The target is a fumarylacetoacetase-like C-terminal domain-containing protein from Pseudobdellovibrionaceae.

Target sequence: MIRNIWAVGRNYAEHAKELGNEVPTEPMIFLKAGSTATLAAKELVVPAWMKEVHHEVELALQFDENLQIDEACIALDLTDRDKQNQLKSKGHPWTLAKSFKGATPLSAFFPVDDLEELKNLEIILKINGETRQMGNTNQMIFSLENLIEFVRQHFPVEPGDLLLTGTPAGVGPIRRGDALEAEIVGKMKHQWLAR

Starting minibinder sequence: VEFKGDFSPEEKELVEQMFKMNLGDTPEQIAQRTENTLEAAREQARRDGPDSPDAEPDAKFIALLERMLAVRRKYIASQ

All structures and effects described here come from a structural model, so they are plausible predictions that no experiment has checked.

The first step applies Q29->F/K60->D to the starting binder, the initial template, and is predicted to be very harmful. In the template, Q29 on helix 2 hydrogen-bonds to target E116, while K60 on helix 3 only grazes target N21. Phenylalanine cannot make that bond, but the variant has no reliable placement on the target, leaving the cause uncertain.

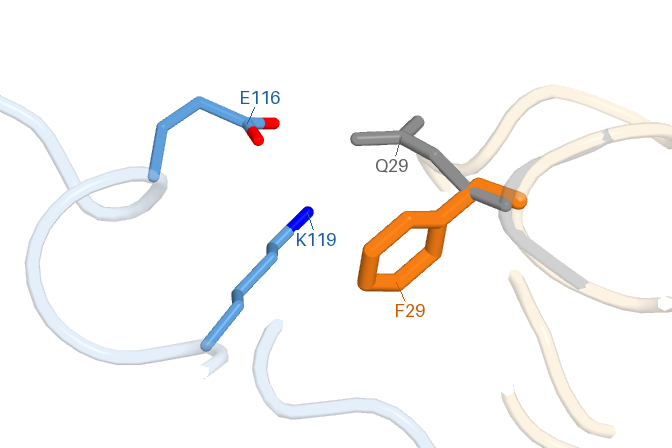
Q29->F is shown near target E116 and K119, with the old side chain gray, the new one orange and target residues blue. Dashes in these pictures mark polar contacts in a single prediction; some don't hold up in repeat predictions, and the text doesn't count them.

With L23->G/P53->E, predicted affinity is lower. Binder loop residue L23 lies against target E145, N146 and E149. Glycine keeps the backbone hydrogen bond to target S143 but has no side chain to continue this packing. Binder position 53 makes no steady contact in either form, so losing the leucine is the likelier cause.

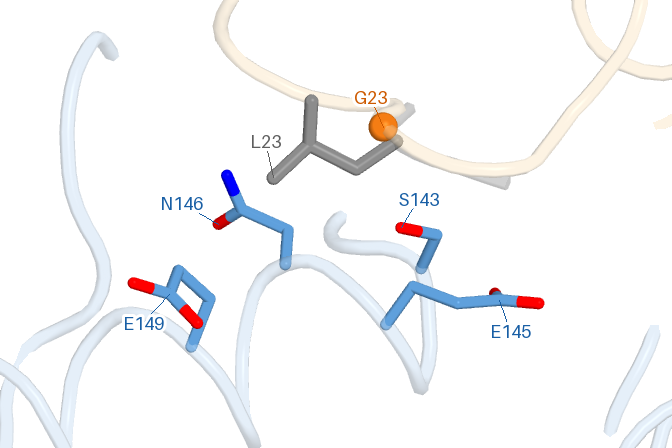
L23->G is shown with target S143, E145, N146 and E149.

The pair N22->V/D54->E lowers predicted affinity sharply. The binder's loop residue N22 only brushes target I141 and S143, whereas D54 on helix 3 forms a salt bridge with target K17. Glutamate preserves the charge and may reach too far, although the model cannot place this variant well enough to tell.

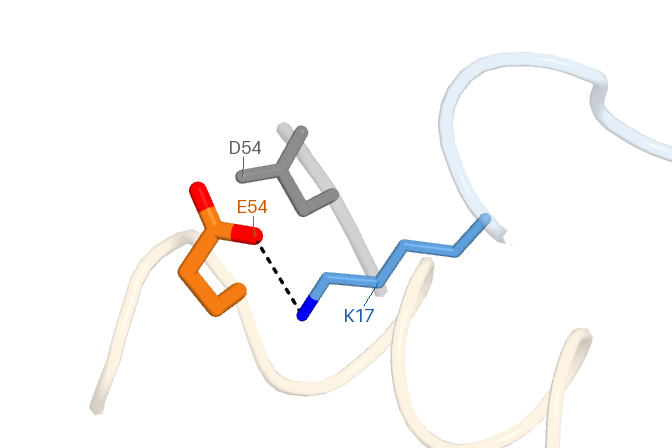
D54->E is shown with target K17.

Next, G24->Y/A40->N is predicted to be strongly harmful. Binder G24 sits in the loop at the fringe of target E116, K119 and E145, and A40 on helix 2 just reaches target A13 and Q139. No dependable complex emerges. Both substitutions enlarge small residues, so crowding is one possible explanation.

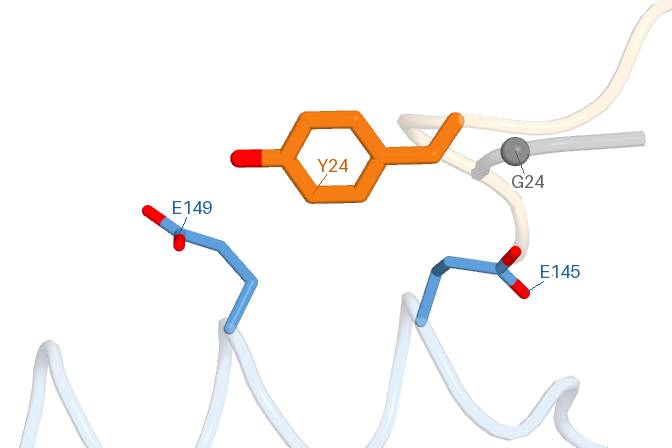
G24->Y is shown near target E145 and E149.

Predicted affinity is also much lower for G24->Y/R33->T. R33, on binder helix 2, lies along target N138, Q139, M140 and S143 and hydrogen-bonds to the M140 backbone. Threonine is probably too short to do the same. However, the variant's binding geometry is unresolved, and the tyrosine could equally be responsible.

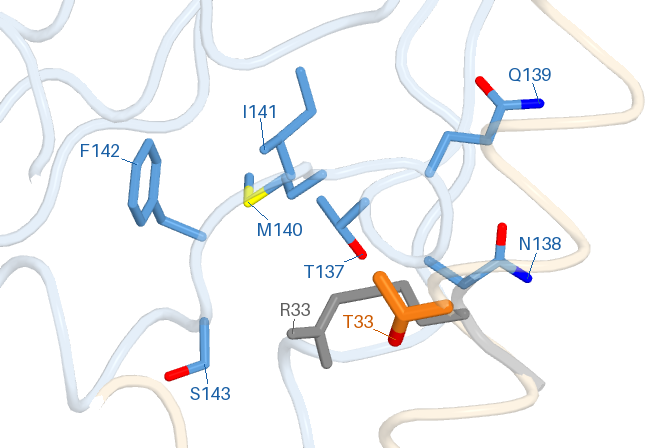
R33->T is laid onto the template's pose beside target T137 through S143.

The step L23->F/R33->Q is predicted to be very harmful. In the binder, F23 retains the leucine's contacts, but Q33 gives up the arginine's packing and hydrogen bond and scarcely reaches target N138. This points to the arginine as the more costly loss, despite a new hydrogen bond from binder N22 to the backbone of target I141.

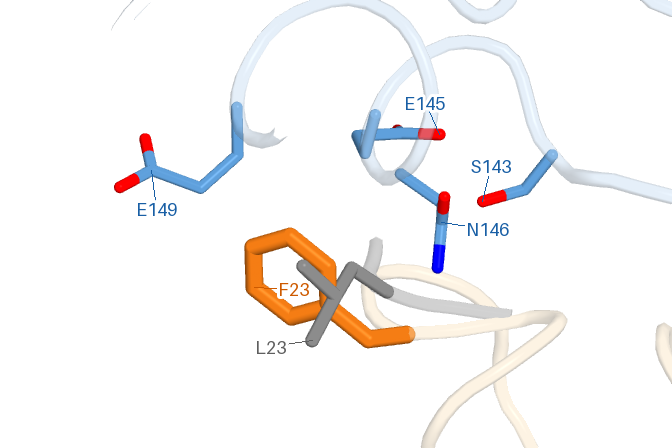
L23->F is shown with target S143, E145, N146 and E149.

For D25->Y/F61->M, predicted affinity is higher. Binder loop residue D25 forms a salt bridge with target K119 but also lies near the negative charges of target E116 and E145. Neutral Y25 instead rests against target K119 and S143. On binder helix 3, the flexible M61 keeps phenylalanine's packing with target A13 and A16 and adds K17. Reduced repulsion, added packing or both may outweigh the contacts lost at binder Q29 and R33. This variant becomes the template.

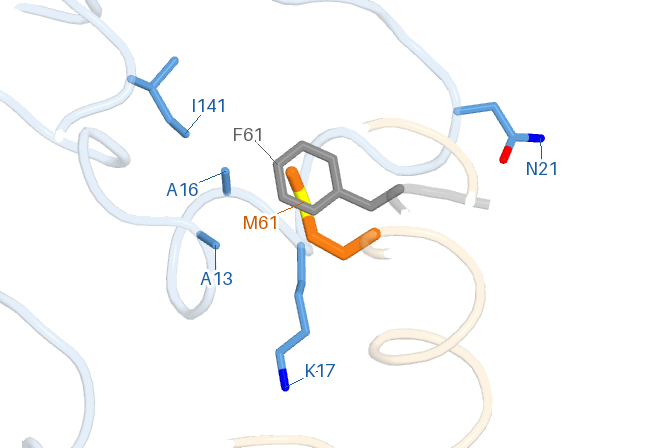
F61->M is shown among target A13, A16, K17, N21 and I141.

On this template, Q17->A/D58->Y is predicted to be strongly harmful. Q17 on binder helix 1 packs against target T25, whereas alanine only skims target V23. On binder helix 3, Y58 lies against target E14 and K17 but cannot keep aspartate's salt bridge to K17. Binder D48 also loses its bridge to that lysine, while D54 regains one. Weaker charge pairing and lost helix 1 packing may both contribute.

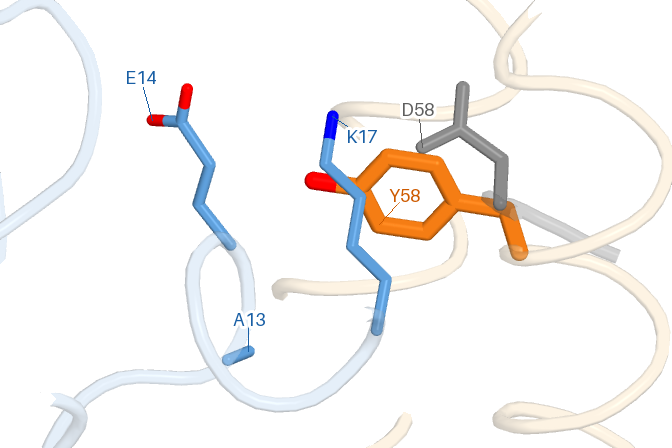
D58->Y is shown with target A13, E14 and K17.

Combining G24->W/D58->Y gives much lower predicted affinity. The binder's loop glycine, marginally in contact with target K119 and E145, becomes the largest of side chains, and an acidic partner for target K17 disappears. Without a trustworthy model of the complex, neither change can be singled out.

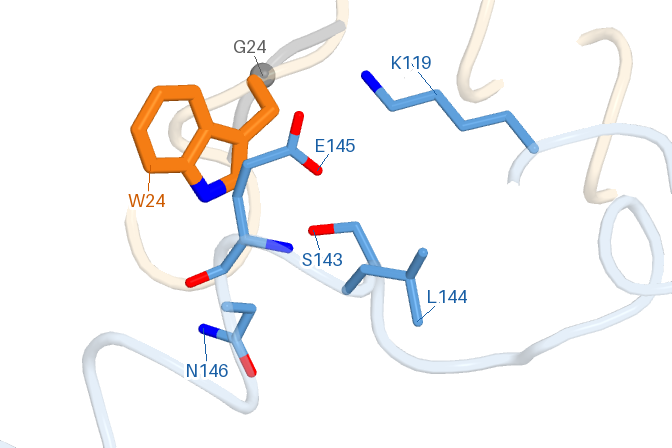
G24->W is laid onto the template's pose near target K119 and S143 through N146.

The substitutions L14->Y/D58->E are likewise predicted to be very harmful. L14 on binder helix 1 makes a hydrophobic contact with target V23, where tyrosine may be too bulky. Binder E58 retains the charge that pairs with target K17, but on a longer side chain. The variant finds no convincing position, so the fate of both contacts is unknown.

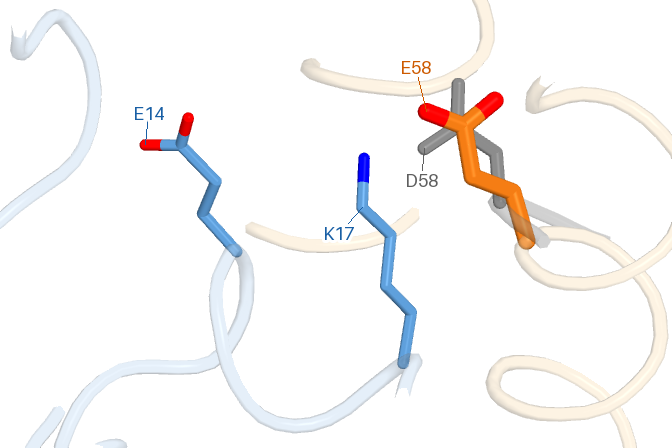
D58->E is shown with target E14 and K17.

With T37->V/Q44->E, both on binder helix 2, predicted affinity is lower. Valine lacks threonine's hydroxyl and trades a hydrogen bond to the target Q139 backbone for packing against that residue. Binder Q44 rests on target E14, while E44 brings a like charge close to it and forms a salt bridge with target K17. Binder R67 also loses a hydrogen bond to the target N21 backbone. These mixed changes offer no clear explanation.

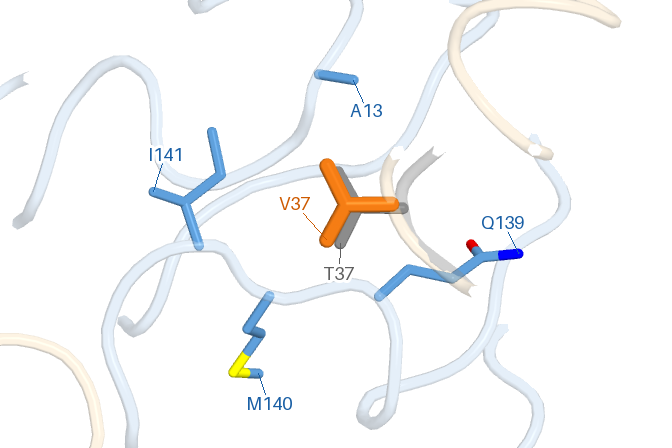
T37->V is shown with target A13, Q139, M140 and I141.

A large drop in predicted affinity follows Y25->L/Q44->Y. The step replaces the binder ring that lies on target K119 and S143 and exchanges the glutamine beside target E14 for a bulkier residue. Either could disturb the fit, but the modelled arrangement is too uncertain to show how.

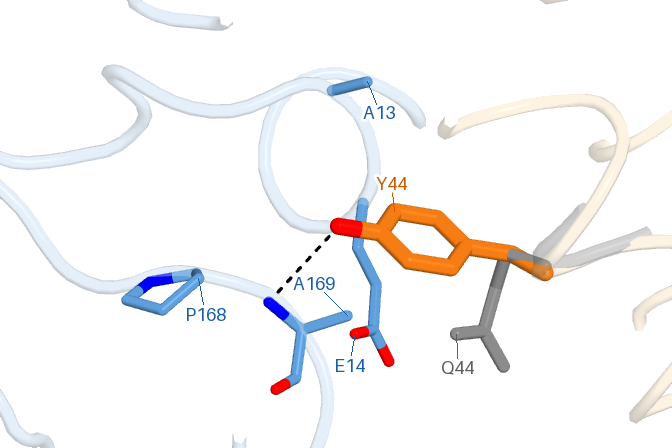
Q44->Y is shown near target A13, E14, P168 and A169.

The pair Y25->Q/N36->S is predicted to be highly harmful. N36 on binder helix 2 packs against target N138 and Q139 and hydrogen-bonds to the N138 backbone, which serine may be too short to reach. Again no reliable complex forms. Both replacements of binder Y25 fare poorly, suggesting that the ring is useful, though neither is tested alone.

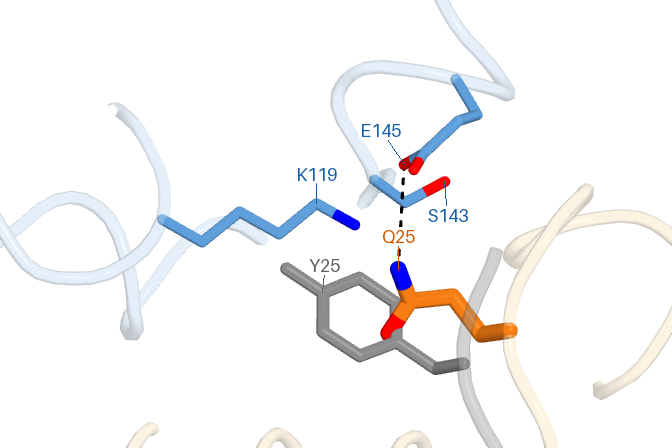
Y25->Q is shown with target K119, S143 and E145.

The step Q29->E/Y75->H is predicted to be helpful. Neither binder position, on helices 2 and 3 respectively, has a steady target contact beforehand. H75 still has none, and E29 only adds a like charge in the vicinity of target E116, so direct contacts do not explain the gain. The effect may be indirect: binder Q17 gains hydrogen bonds to the backbone of target P24 and T25, and binder D54 recovers its salt bridge with target K17. Both substitutions enter the template.

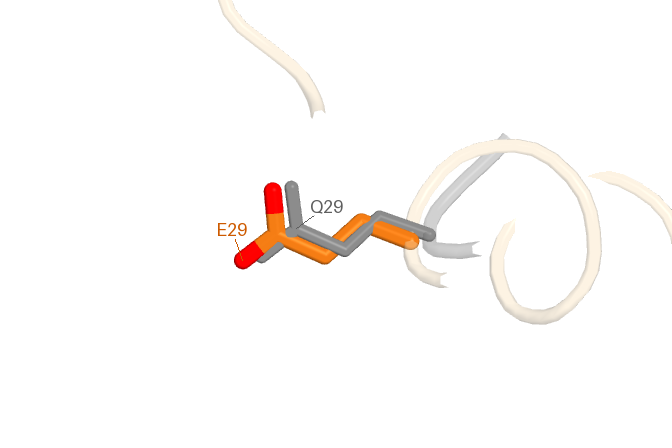
Q29->E is shown with no target residue close enough to be drawn.

Applied to this template, T37->V/Q44->E gives higher predicted affinity and is carried forward. Binder V37 again exchanges a hydrogen bond for packing at target Q139. Binder E44 again bridges to target K17, but now packs against target E14 without the close approach of like charges. Binder M61 also regains contact with that lysine. The same pair is predicted to be harmful on the earlier template, so its value appears to depend on small differences in how the binder sits.

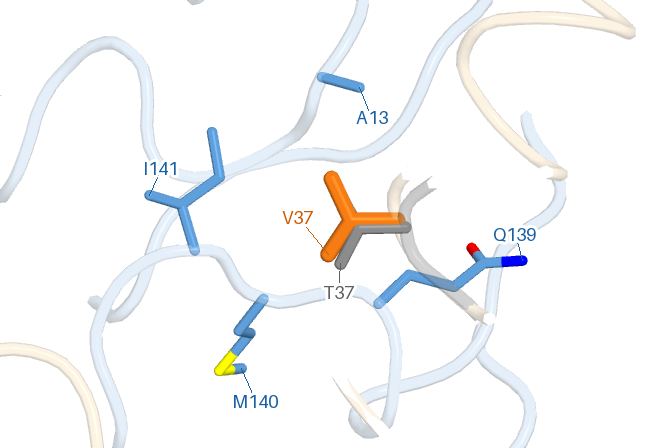
T37->V is shown beside target A13, Q139, M140 and I141.

Introducing L23->A/P57->D lowers predicted affinity. Binder A23 keeps the backbone bond to target S143 and the packing with target E145 and N146, but no longer reaches E149. On binder helix 3, P57 rests against target K17, whereas D57 hardly touches it, and binder D54 loses its packing and salt bridge there. An extra acid near a lysine apparently offers little unless it is positioned to pair.

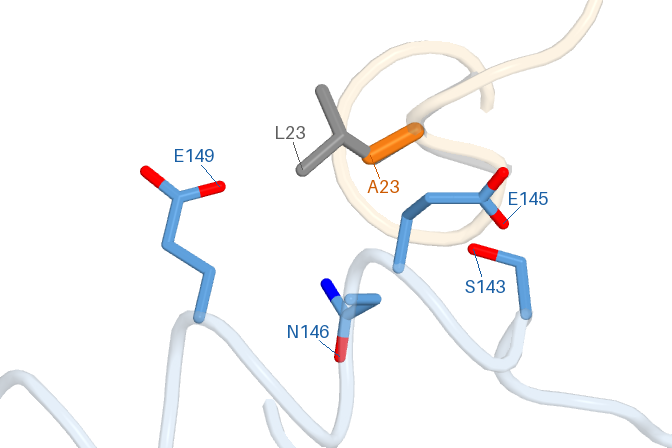
L23->A is shown with target S143, E145, N146 and E149.

The best design carries D25->Y/Q29->E/T37->V/Q44->E/F61->M/Y75->H. Its predicted affinity is much higher than that of the starting binder, and its interface is modelled with confidence.

Final sequence: VEFKGDFSPEEKELVEQMFKMNLGYTPEEIAQRTENVLEAAREEARRDGPDSPDAEPDAKMIALLERMLAVRRKHIASQ

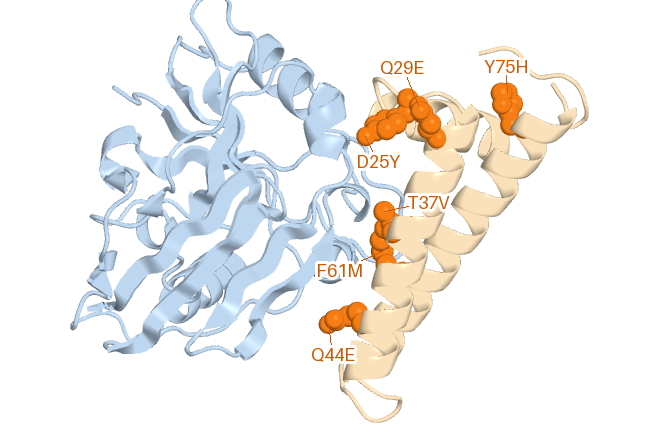
The final complex is shown with the target pale blue, the binder pale orange and side chains that differ from the start as orange spheres.

The predictions favor a binder that surrounds target K17 with well-placed acidic side chains, here E44, D48, D54 and D58, supported by packing from P57 and M61. Around target V23 they favor hydrophobic residues, supplied by binder L14, M21, L64 and M68, with a polar Q17 bonding to the neighboring target backbone.

Along target N138 to S143, the favored binder offers hydrogen bonds from the R33 and N36 positions and the M21 and L23 backbones. In its loop, leucine at 23 reaches target E149, and an uncharged aromatic residue at 25 suits target K119 and its acidic surroundings. Binder V37 and E44 are favored as a pair only once E29 and H75 are present.

The predictions disfavor large aromatics at binder G24, shorter side chains at L23 or R33, and replacement of Y25. Even charge-preserving substitutions at binder D54 and D58 appear only in variants with much lower predicted affinity. Because every step changes two residues, each of these single-position preferences remains an inference.